A nanobody against the RelE toxin

The surface of the addiction module toxin RelE covered by this nanobody was mostly helical. One helix offered a run of small and hydrophobic side chains, a helix near the amino terminus offered charged ones, and nearby loops and strands completed the site. The toxin came from Gammaproteobacteria, and the sequence used may represent one domain of it.

Target sequence: MRVFITDDFAKFMSKTLLSNADIMQVAAEVNSGLFDADLGGVLKKRIGAKGISKRDANRSIIALKRDDRIYFIDGWRKADVSKTGKEIPDKLLDAYRLVGRSLLAANEQQIQKDIQAGLLIEVGSER

Starting nanobody: DVQLQASGGGSVQAGGSLRLSCVASQNIENIVFMGWYRQVPGSQRERVALIVDDYPKYAGSVEGRFTISRDNAKNSIYLQMNNLKPEDSAVYYCRAFKDETYWGQGTQVTVSS

This is the structural model for those sequences.
Amino acid sequence: MRVFITDDFAKFMSKTLLSNADIMQVAAEVNSGLFDADLGGVLKKRIGAKGISKRDANRSIIALKRDDRIYFIDGWRKADVSKTGKEIPDKLLDAYRLVGRSLLAANEQQIQKDIQAGLLIEVGSER
Amino acid sequence: DVQLQASGGGSVQAGGSLRLSCVASQNIENIVFMGWYRQVPGSQRERVALIVDDYPKYAGSVEGRFTISRDNAKNSIYLQMNNLKPEDSAVYYCRAFKDETYWGQGTQVTVSS
């Protein structure tokens, strides 16, 4: 299983104190089919973190899965969601789907290009 | 495939304003999103703002001071930067995502105290 995060997701992890180990566990759950919704090829999952009650899932993430690859595209805290709008605006969700299609179609050359540009990070790469 | 030309950088004193422009070689209605990133020497490029259609996203450090906008007729996006601070000094890059990411050449912003 190979796990990738976007630069947006890395900032979300830092802001919400999610570790690489936490994300590897979430990836294993997604890979086994444990997620809250399939939103047209992108997967939504609510998560907790170590040291915080898992029953109080206060964060949501957008993931992609194909074969042995898991991508985390973005995440948000429940408290940051607009009270009067959708949790994910329709146009933003469409962009996630298009990004997802591109990431899942990418060959290894394109993956490495995005990593070199700082747009993508492979989690658990020891190098 | 997508070529981007960024401009509008310069030197300004703290509290001042600048407006960055990025012109795309294609109709921007065919581009999924565009945005602005910035980089100081020795650091990774960081996102400043993105715009998906008319929906903007901002880094927390610039929210309320910077405004991203798009003009489909000019195939351009803009970054209006107000109340500039020395920590905003960086090379600013335009990004476009269509089928993959494309980058513009940088434009230098220098804010003196």

All structures and binding outcomes described here were computed, and none was measured. Residues are numbered sequentially along each chain, without an antibody numbering scheme. Each candidate was made from, and compared with, the best design up to that point, called the parent sequence.

The first candidate, K57T+E100G, was predicted to weaken binding greatly. In the parent sequence, K57 of the nanobody's CDR2 formed a salt bridge with target D74, and E100 of CDR3 formed one with target K113. With both charges removed, the nanobody could not be placed reliably on the toxin. The damage could not be divided between the changes, and neither was kept.

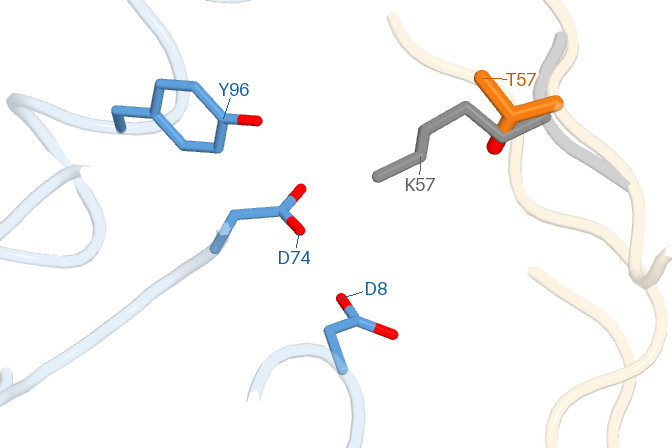
K57T laid onto the parent's pose near target D8, D74 and Y96, with the old side chain gray, the new one orange and target residues blue. Here and below, any dashes link polar atoms that lie close in one sampled model; some don't hold up in repeat predictions, and the text doesn't count them.

With R95E, predicted affinity fell sharply. R95, in CDR3, had rested against target L119, and the glutamate variant had no dependable bound pose. Glutamate both shortens the side chain and reverses its charge, which may have been unwelcome at a site that included the target's acidic D7 and D8.

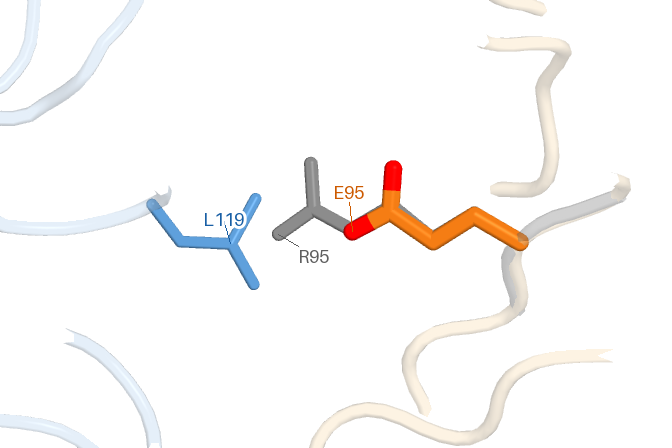
R95E laid onto the parent's pose, with target L119.

Y55S+F97Y ranked far lower than the parent sequence. Y55 in CDR2 had lain against target P89, while F97 in CDR3 had covered target V99 and S102. Serine removed one aromatic ring and tyrosine added a polar hydroxyl to the other. Either could have disturbed the packing, and the modelled complex was too uncertain to tell them apart.

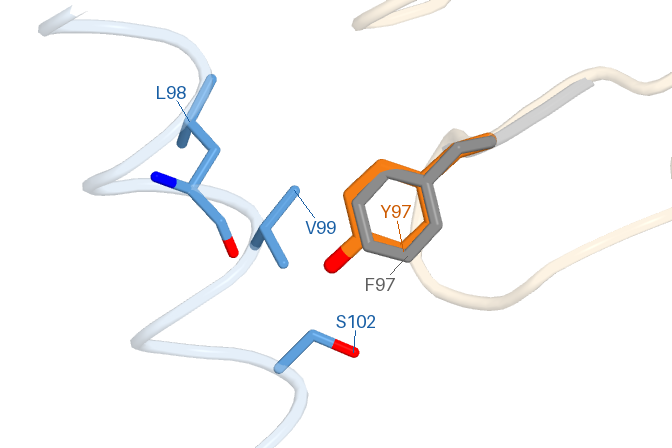
F97Y laid onto the parent's pose, with target L98, V99 and S102.

T101W left predicted binding about the same. At this CDR3 position, tryptophan kept the threonine's contact with target L119 and also reached V99. Elsewhere, nanobody F33 gained target A95, and nanobody Y37 packed against target D8 and hydrogen-bonded to it. However, nanobody V32 lost A95, K57 lost its salt bridge and R95 left L119. The larger ring apparently traded some contacts for others, and the parent sequence was retained.

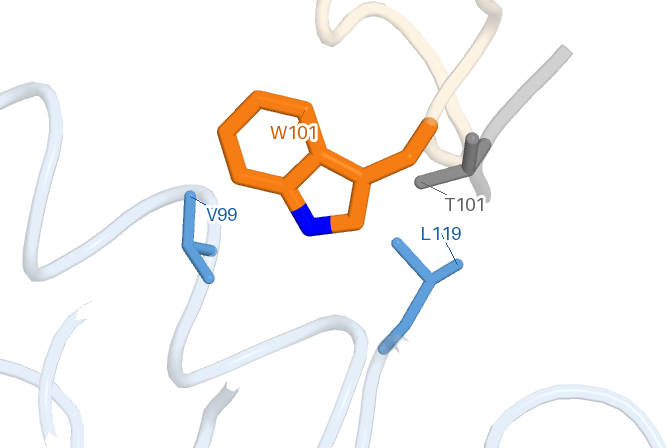
T101W with target V99 and L119.

D99G was expected to reduce affinity severely. D99 in CDR3 had made a backbone hydrogen bond to target S102, and no convincing complex emerged with glycine. A backbone bond does not itself require aspartate, so the side chain may have mattered indirectly, by helping to hold the loop in shape.

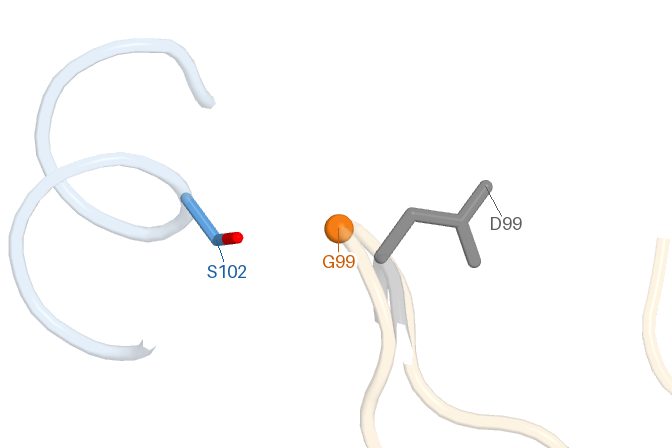
D99G with target S102.

For R95N+T101E, predicted binding was much weaker. Both CDR3 residues had touched target L119, and the variant's position on the toxin was unresolved. Removing the arginine and placing a carboxylate beside a leucine were both plausible causes, but this candidate isolated neither.

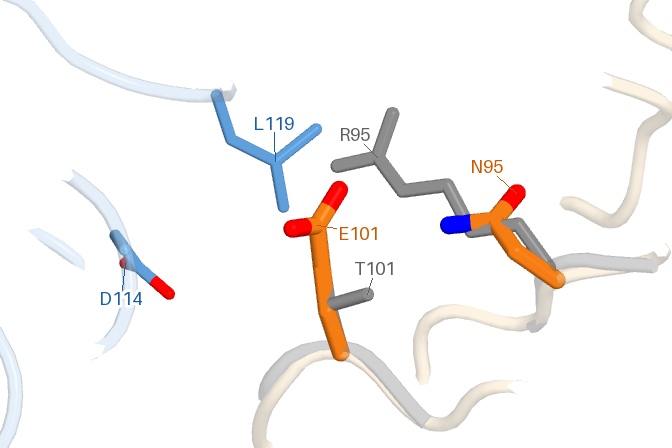
R95N+T101E laid onto the parent's pose, with target D114 and L119.

F97L lowered predicted affinity by a wide margin. Leucine preserved the hydrophobic character of the CDR3 residue that had covered target V99 and S102, yet it did not support a well-defined complex. The broad, flat face of phenylalanine probably fitted this part of the helix in a way that a smaller aliphatic group could not.

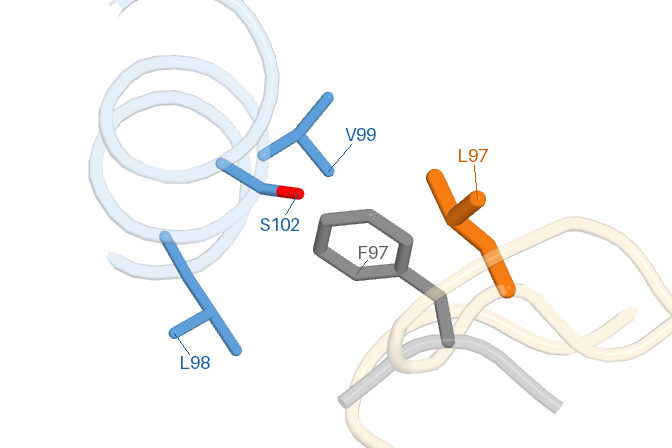
F97L with target L98, V99 and S102.

F97I was predicted to weaken binding drastically. Isoleucine, which branches closer to the backbone than leucine, also left the pose in doubt. Together these candidates suggested that hydrophobicity alone was insufficient opposite target V99 and S102, and F97 stayed.

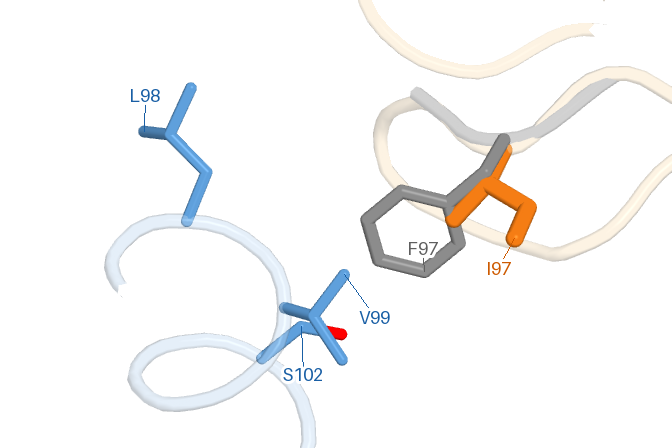
F97I laid onto the parent's pose, with target L98, V99 and S102.

D53P+P56I was expected to enhance affinity, and it became the parent sequence. In CDR2, P53 lay against target K91 as the aspartate had, and position 56 had no steady target contact before or after. The differences appeared elsewhere. Nanobody Y37 gained a hydrogen bond to target D8, Y55 extended its packing to target L92, and R95 exchanged its contact with target L119 for a salt bridge to D7. Proline restricts the backbone, so moving it within CDR2 may have reshaped the loop and adjusted how the nanobody sat. Neither change was tested alone.

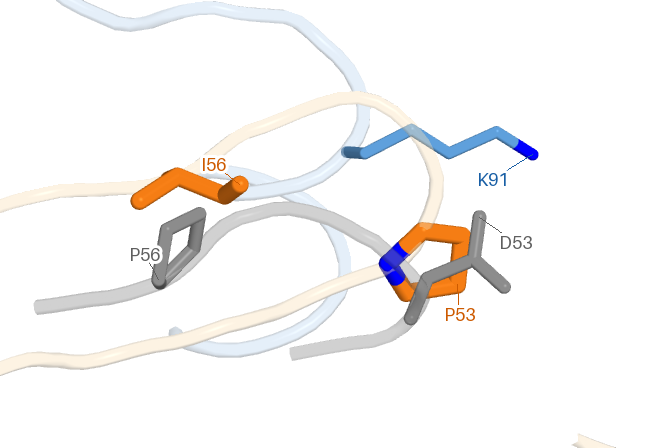
D53P+P56I with target K91.

V52R ranked far below the new parent sequence. V52, in CDR2, was by then packed against target K91, and arginine left the nanobody without a credible placement. A long, positively charged side chain probably crowded a space suited to valine, and it may also have repelled the lysine.

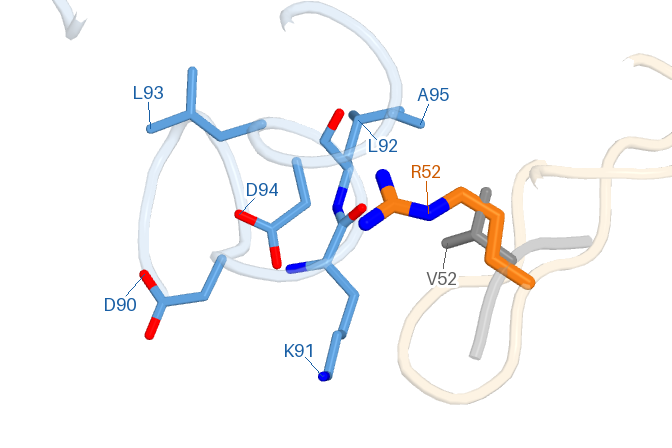
V52R laid onto the parent's pose, with target residues D90 through A95.

With R95S, predicted binding was far weaker. In this parent sequence, R95 formed salt bridges with target D7 and D8. Serine has neither the reach nor the charge to do so, and the pose became unreliable. Every candidate lacking this arginine had fared badly, consistent with a need for a long, positive side chain near the acidic pair.

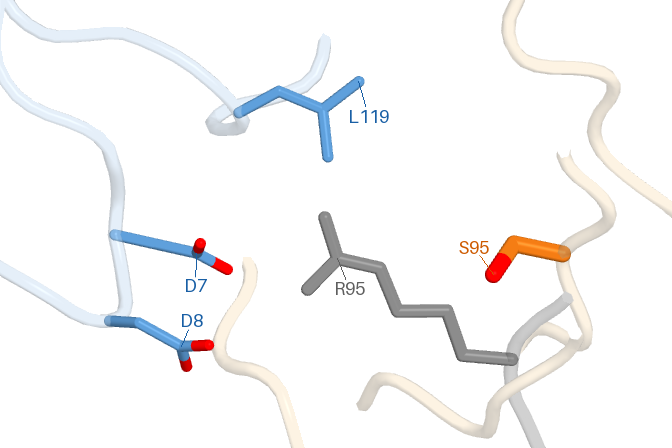
R95S with target D7, D8 and L119.

F33W was expected to reduce affinity. F33 in CDR1 had contacted target V99, whereas tryptophan touched A95 and Y96 as well. The wider contact did not explain the decline. The larger ring may have fitted with some strain, and phenylalanine was retained.

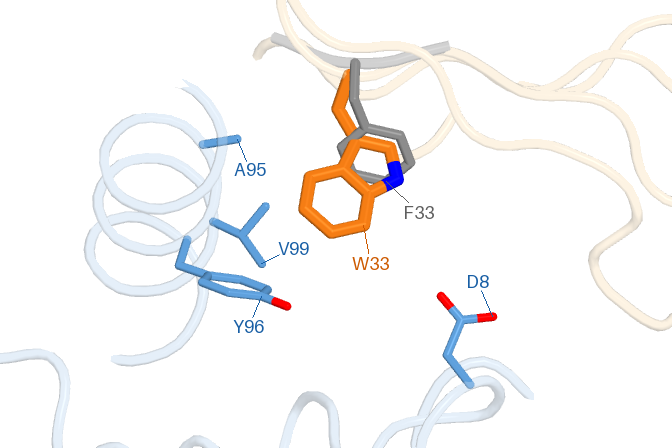
F33W with target D8, A95, Y96 and V99.

Y55F caused a steep fall in predicted affinity. The CDR2 tyrosine had packed against target P89 and L92, and removing only its hydroxyl was enough to make the complex uncertain. No hydrogen bond from that group to the target had been identified, so the contacts left the result unexplained. The hydroxyl may have supported the loop or suited a partly solvent-exposed position.

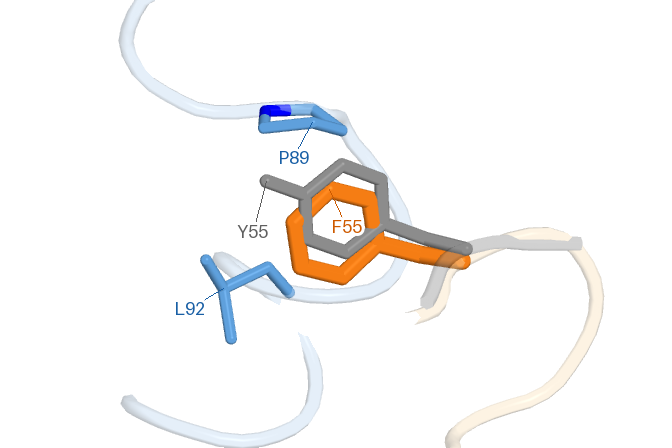
Y55F with target P89 and L92.

V32Y was predicted to weaken binding substantially. V32 in CDR1 had fitted against target A95 and L98, and the tyrosine variant did not settle into a trustworthy pose. A small hydrophobic residue lying close to a helix may have little room to grow, making excess bulk the likely cause.

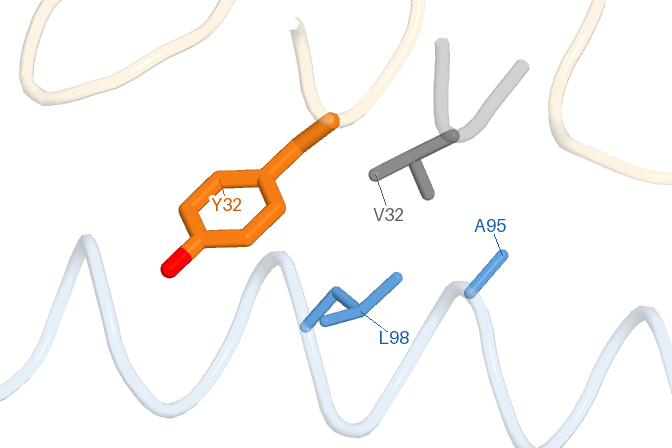
V32Y with target A95 and L98.

E100K was predicted to strengthen binding and was carried forward. The CDR3 glutamate had formed a salt bridge with target K113, while the lysine made no lasting target contact. That bridge was evidently dispensable, as exposed ion pairs often are when water competes for the charges. No new contact accounted for the gain, which may have reflected the overall charge or the conformation of the loop.

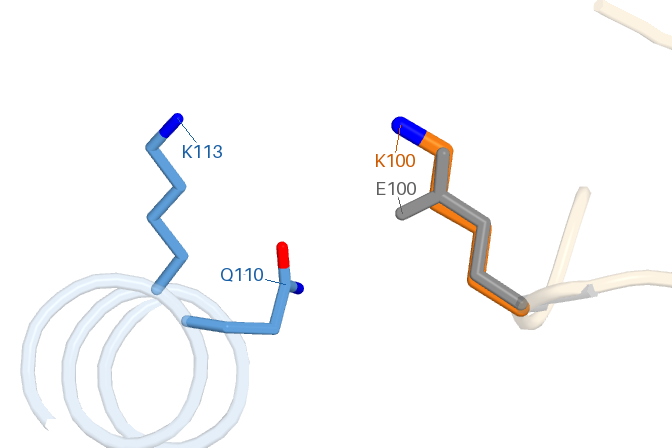
E100K with target Q110 and K113.

D99T ranked much lower than this parent sequence. The backbone hydrogen bond from CDR3 to target S102 could no longer be assessed, because the whole pose was doubtful. Flexible glycine and branched threonine had now given similar results, pointing to something particular to aspartate, perhaps its charge or the local geometry it favors.

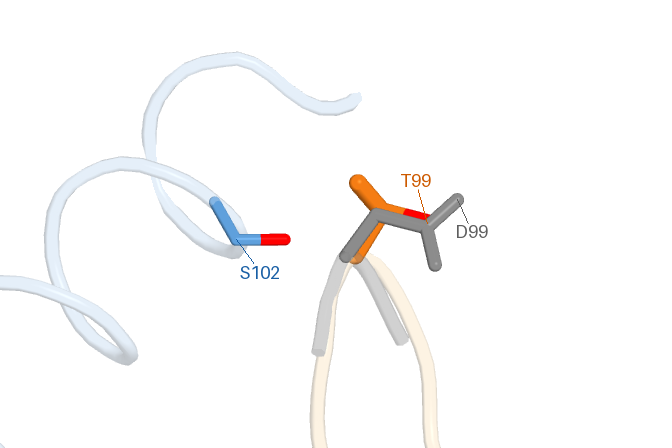
D99T with target S102.

For K57T alone, predicted binding was weaker. By this stage the CDR2 lysine only grazed target D74, W76 and Y96, and threonine made no persistent contact. Even a loosely held positive charge near D74 may have been useful, so K57 stayed. The decline was milder than with K57T+E100G, although the different parent sequences prevented assigning the difference to E100G.

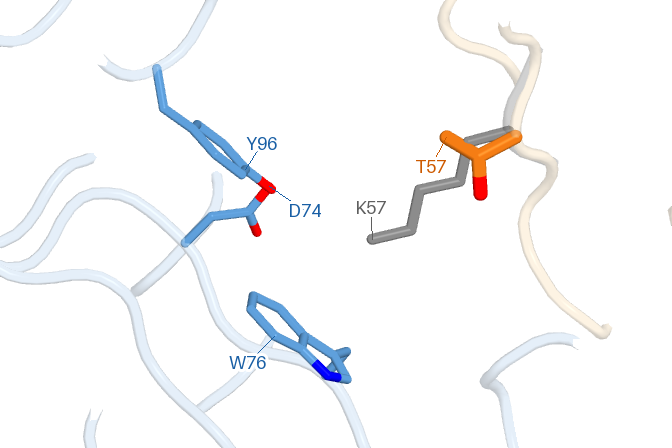
K57T with target D74, W76 and Y96.

With V32A, predicted affinity fell. Alanine only brushed target A95 and L98, where the CDR1 valine had packed. Nanobody F97 gained contact with L98, but this apparently did not compensate. Taken with V32Y, the result suggested a space of about valine's size, where too little bulk cost less than too much.

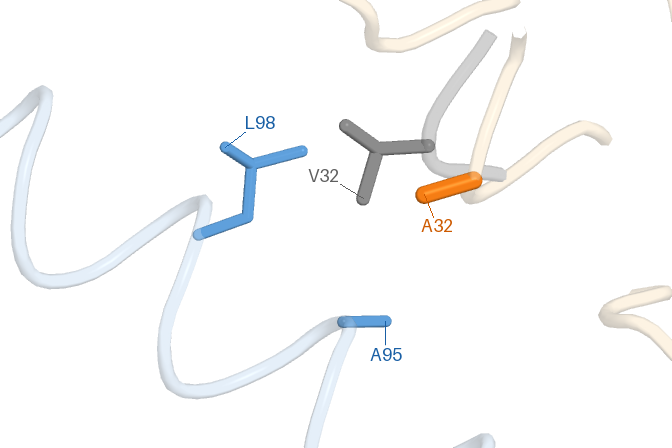
V32A with target A95 and L98.

I31F was expected to enhance affinity and was adopted. Neither isoleucine nor phenylalanine at this CDR1 position held a steady contact with the target. Nanobody F97, however, regained packing against target S102, a contact present in the starting design. The effect was probably indirect, perhaps through the way CDR1 supported CDR3.

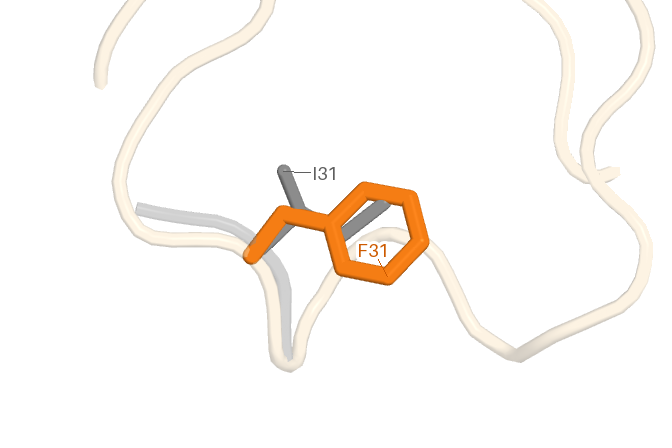
I31F, with no target residue close enough to be drawn.

The best design overall carried I31F+D53P+P56I+E100K. It ranked far higher than the starting nanobody, and its interface was modelled with confidence.

Final nanobody: DVQLQASGGGSVQAGGSLRLSCVASQNIENFVFMGWYRQVPGSQRERVALIVPDYIKYAGSVEGRFTISRDNAKNSIYLQMNNLKPEDSAVYYCRAFKDKTYWGQGTQVTVSS

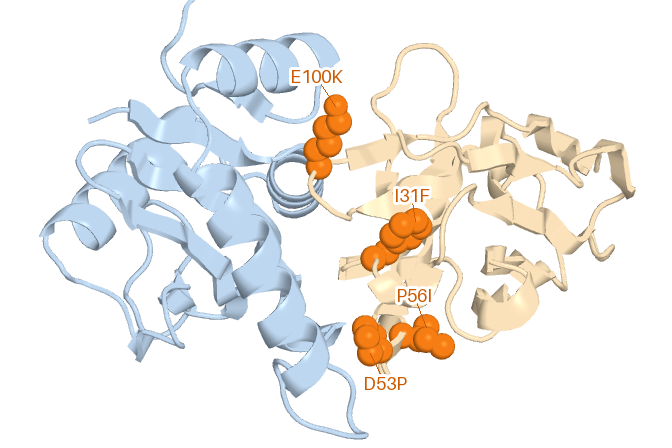
The final complex, with the target pale blue, the nanobody pale orange and the side chains that differ from the start as orange spheres.

Along the target's hydrophobic helix, the predictions favored closely sized nanobody side chains: valine at 32 against A95 and L98, phenylalanine at 33 against V99, and phenylalanine at 97 against V99 and S102. They favored aspartate at 99, whose backbone bonded to S102. In CDR2 they favored compact V52 and P53 against target K91, tyrosine at 55 over P89 and L92, and lysine over threonine at 57.

The target's charged patch was best matched by arginine at nanobody position 95, paired with D7 and D8. Framework residues, which were never varied, completed this region: Y37 hydrogen-bonded to target D8, R47 paired with D8 and D74, and E46 paired with K11. Nanobody T101 and W103 covered target L119, with tryptophan tolerated at 101.

The predictions disfavored removing R95 or D99, enlarging the residues at 32, 33 or 52, shrinking V32, replacing F97 with an aliphatic residue, and dropping the hydroxyl of Y55. They favored keeping this core intact and varying the loop positions around it, where F31, K100 and the pairing of P53 with I56 raised predicted affinity without making new target contacts of their own.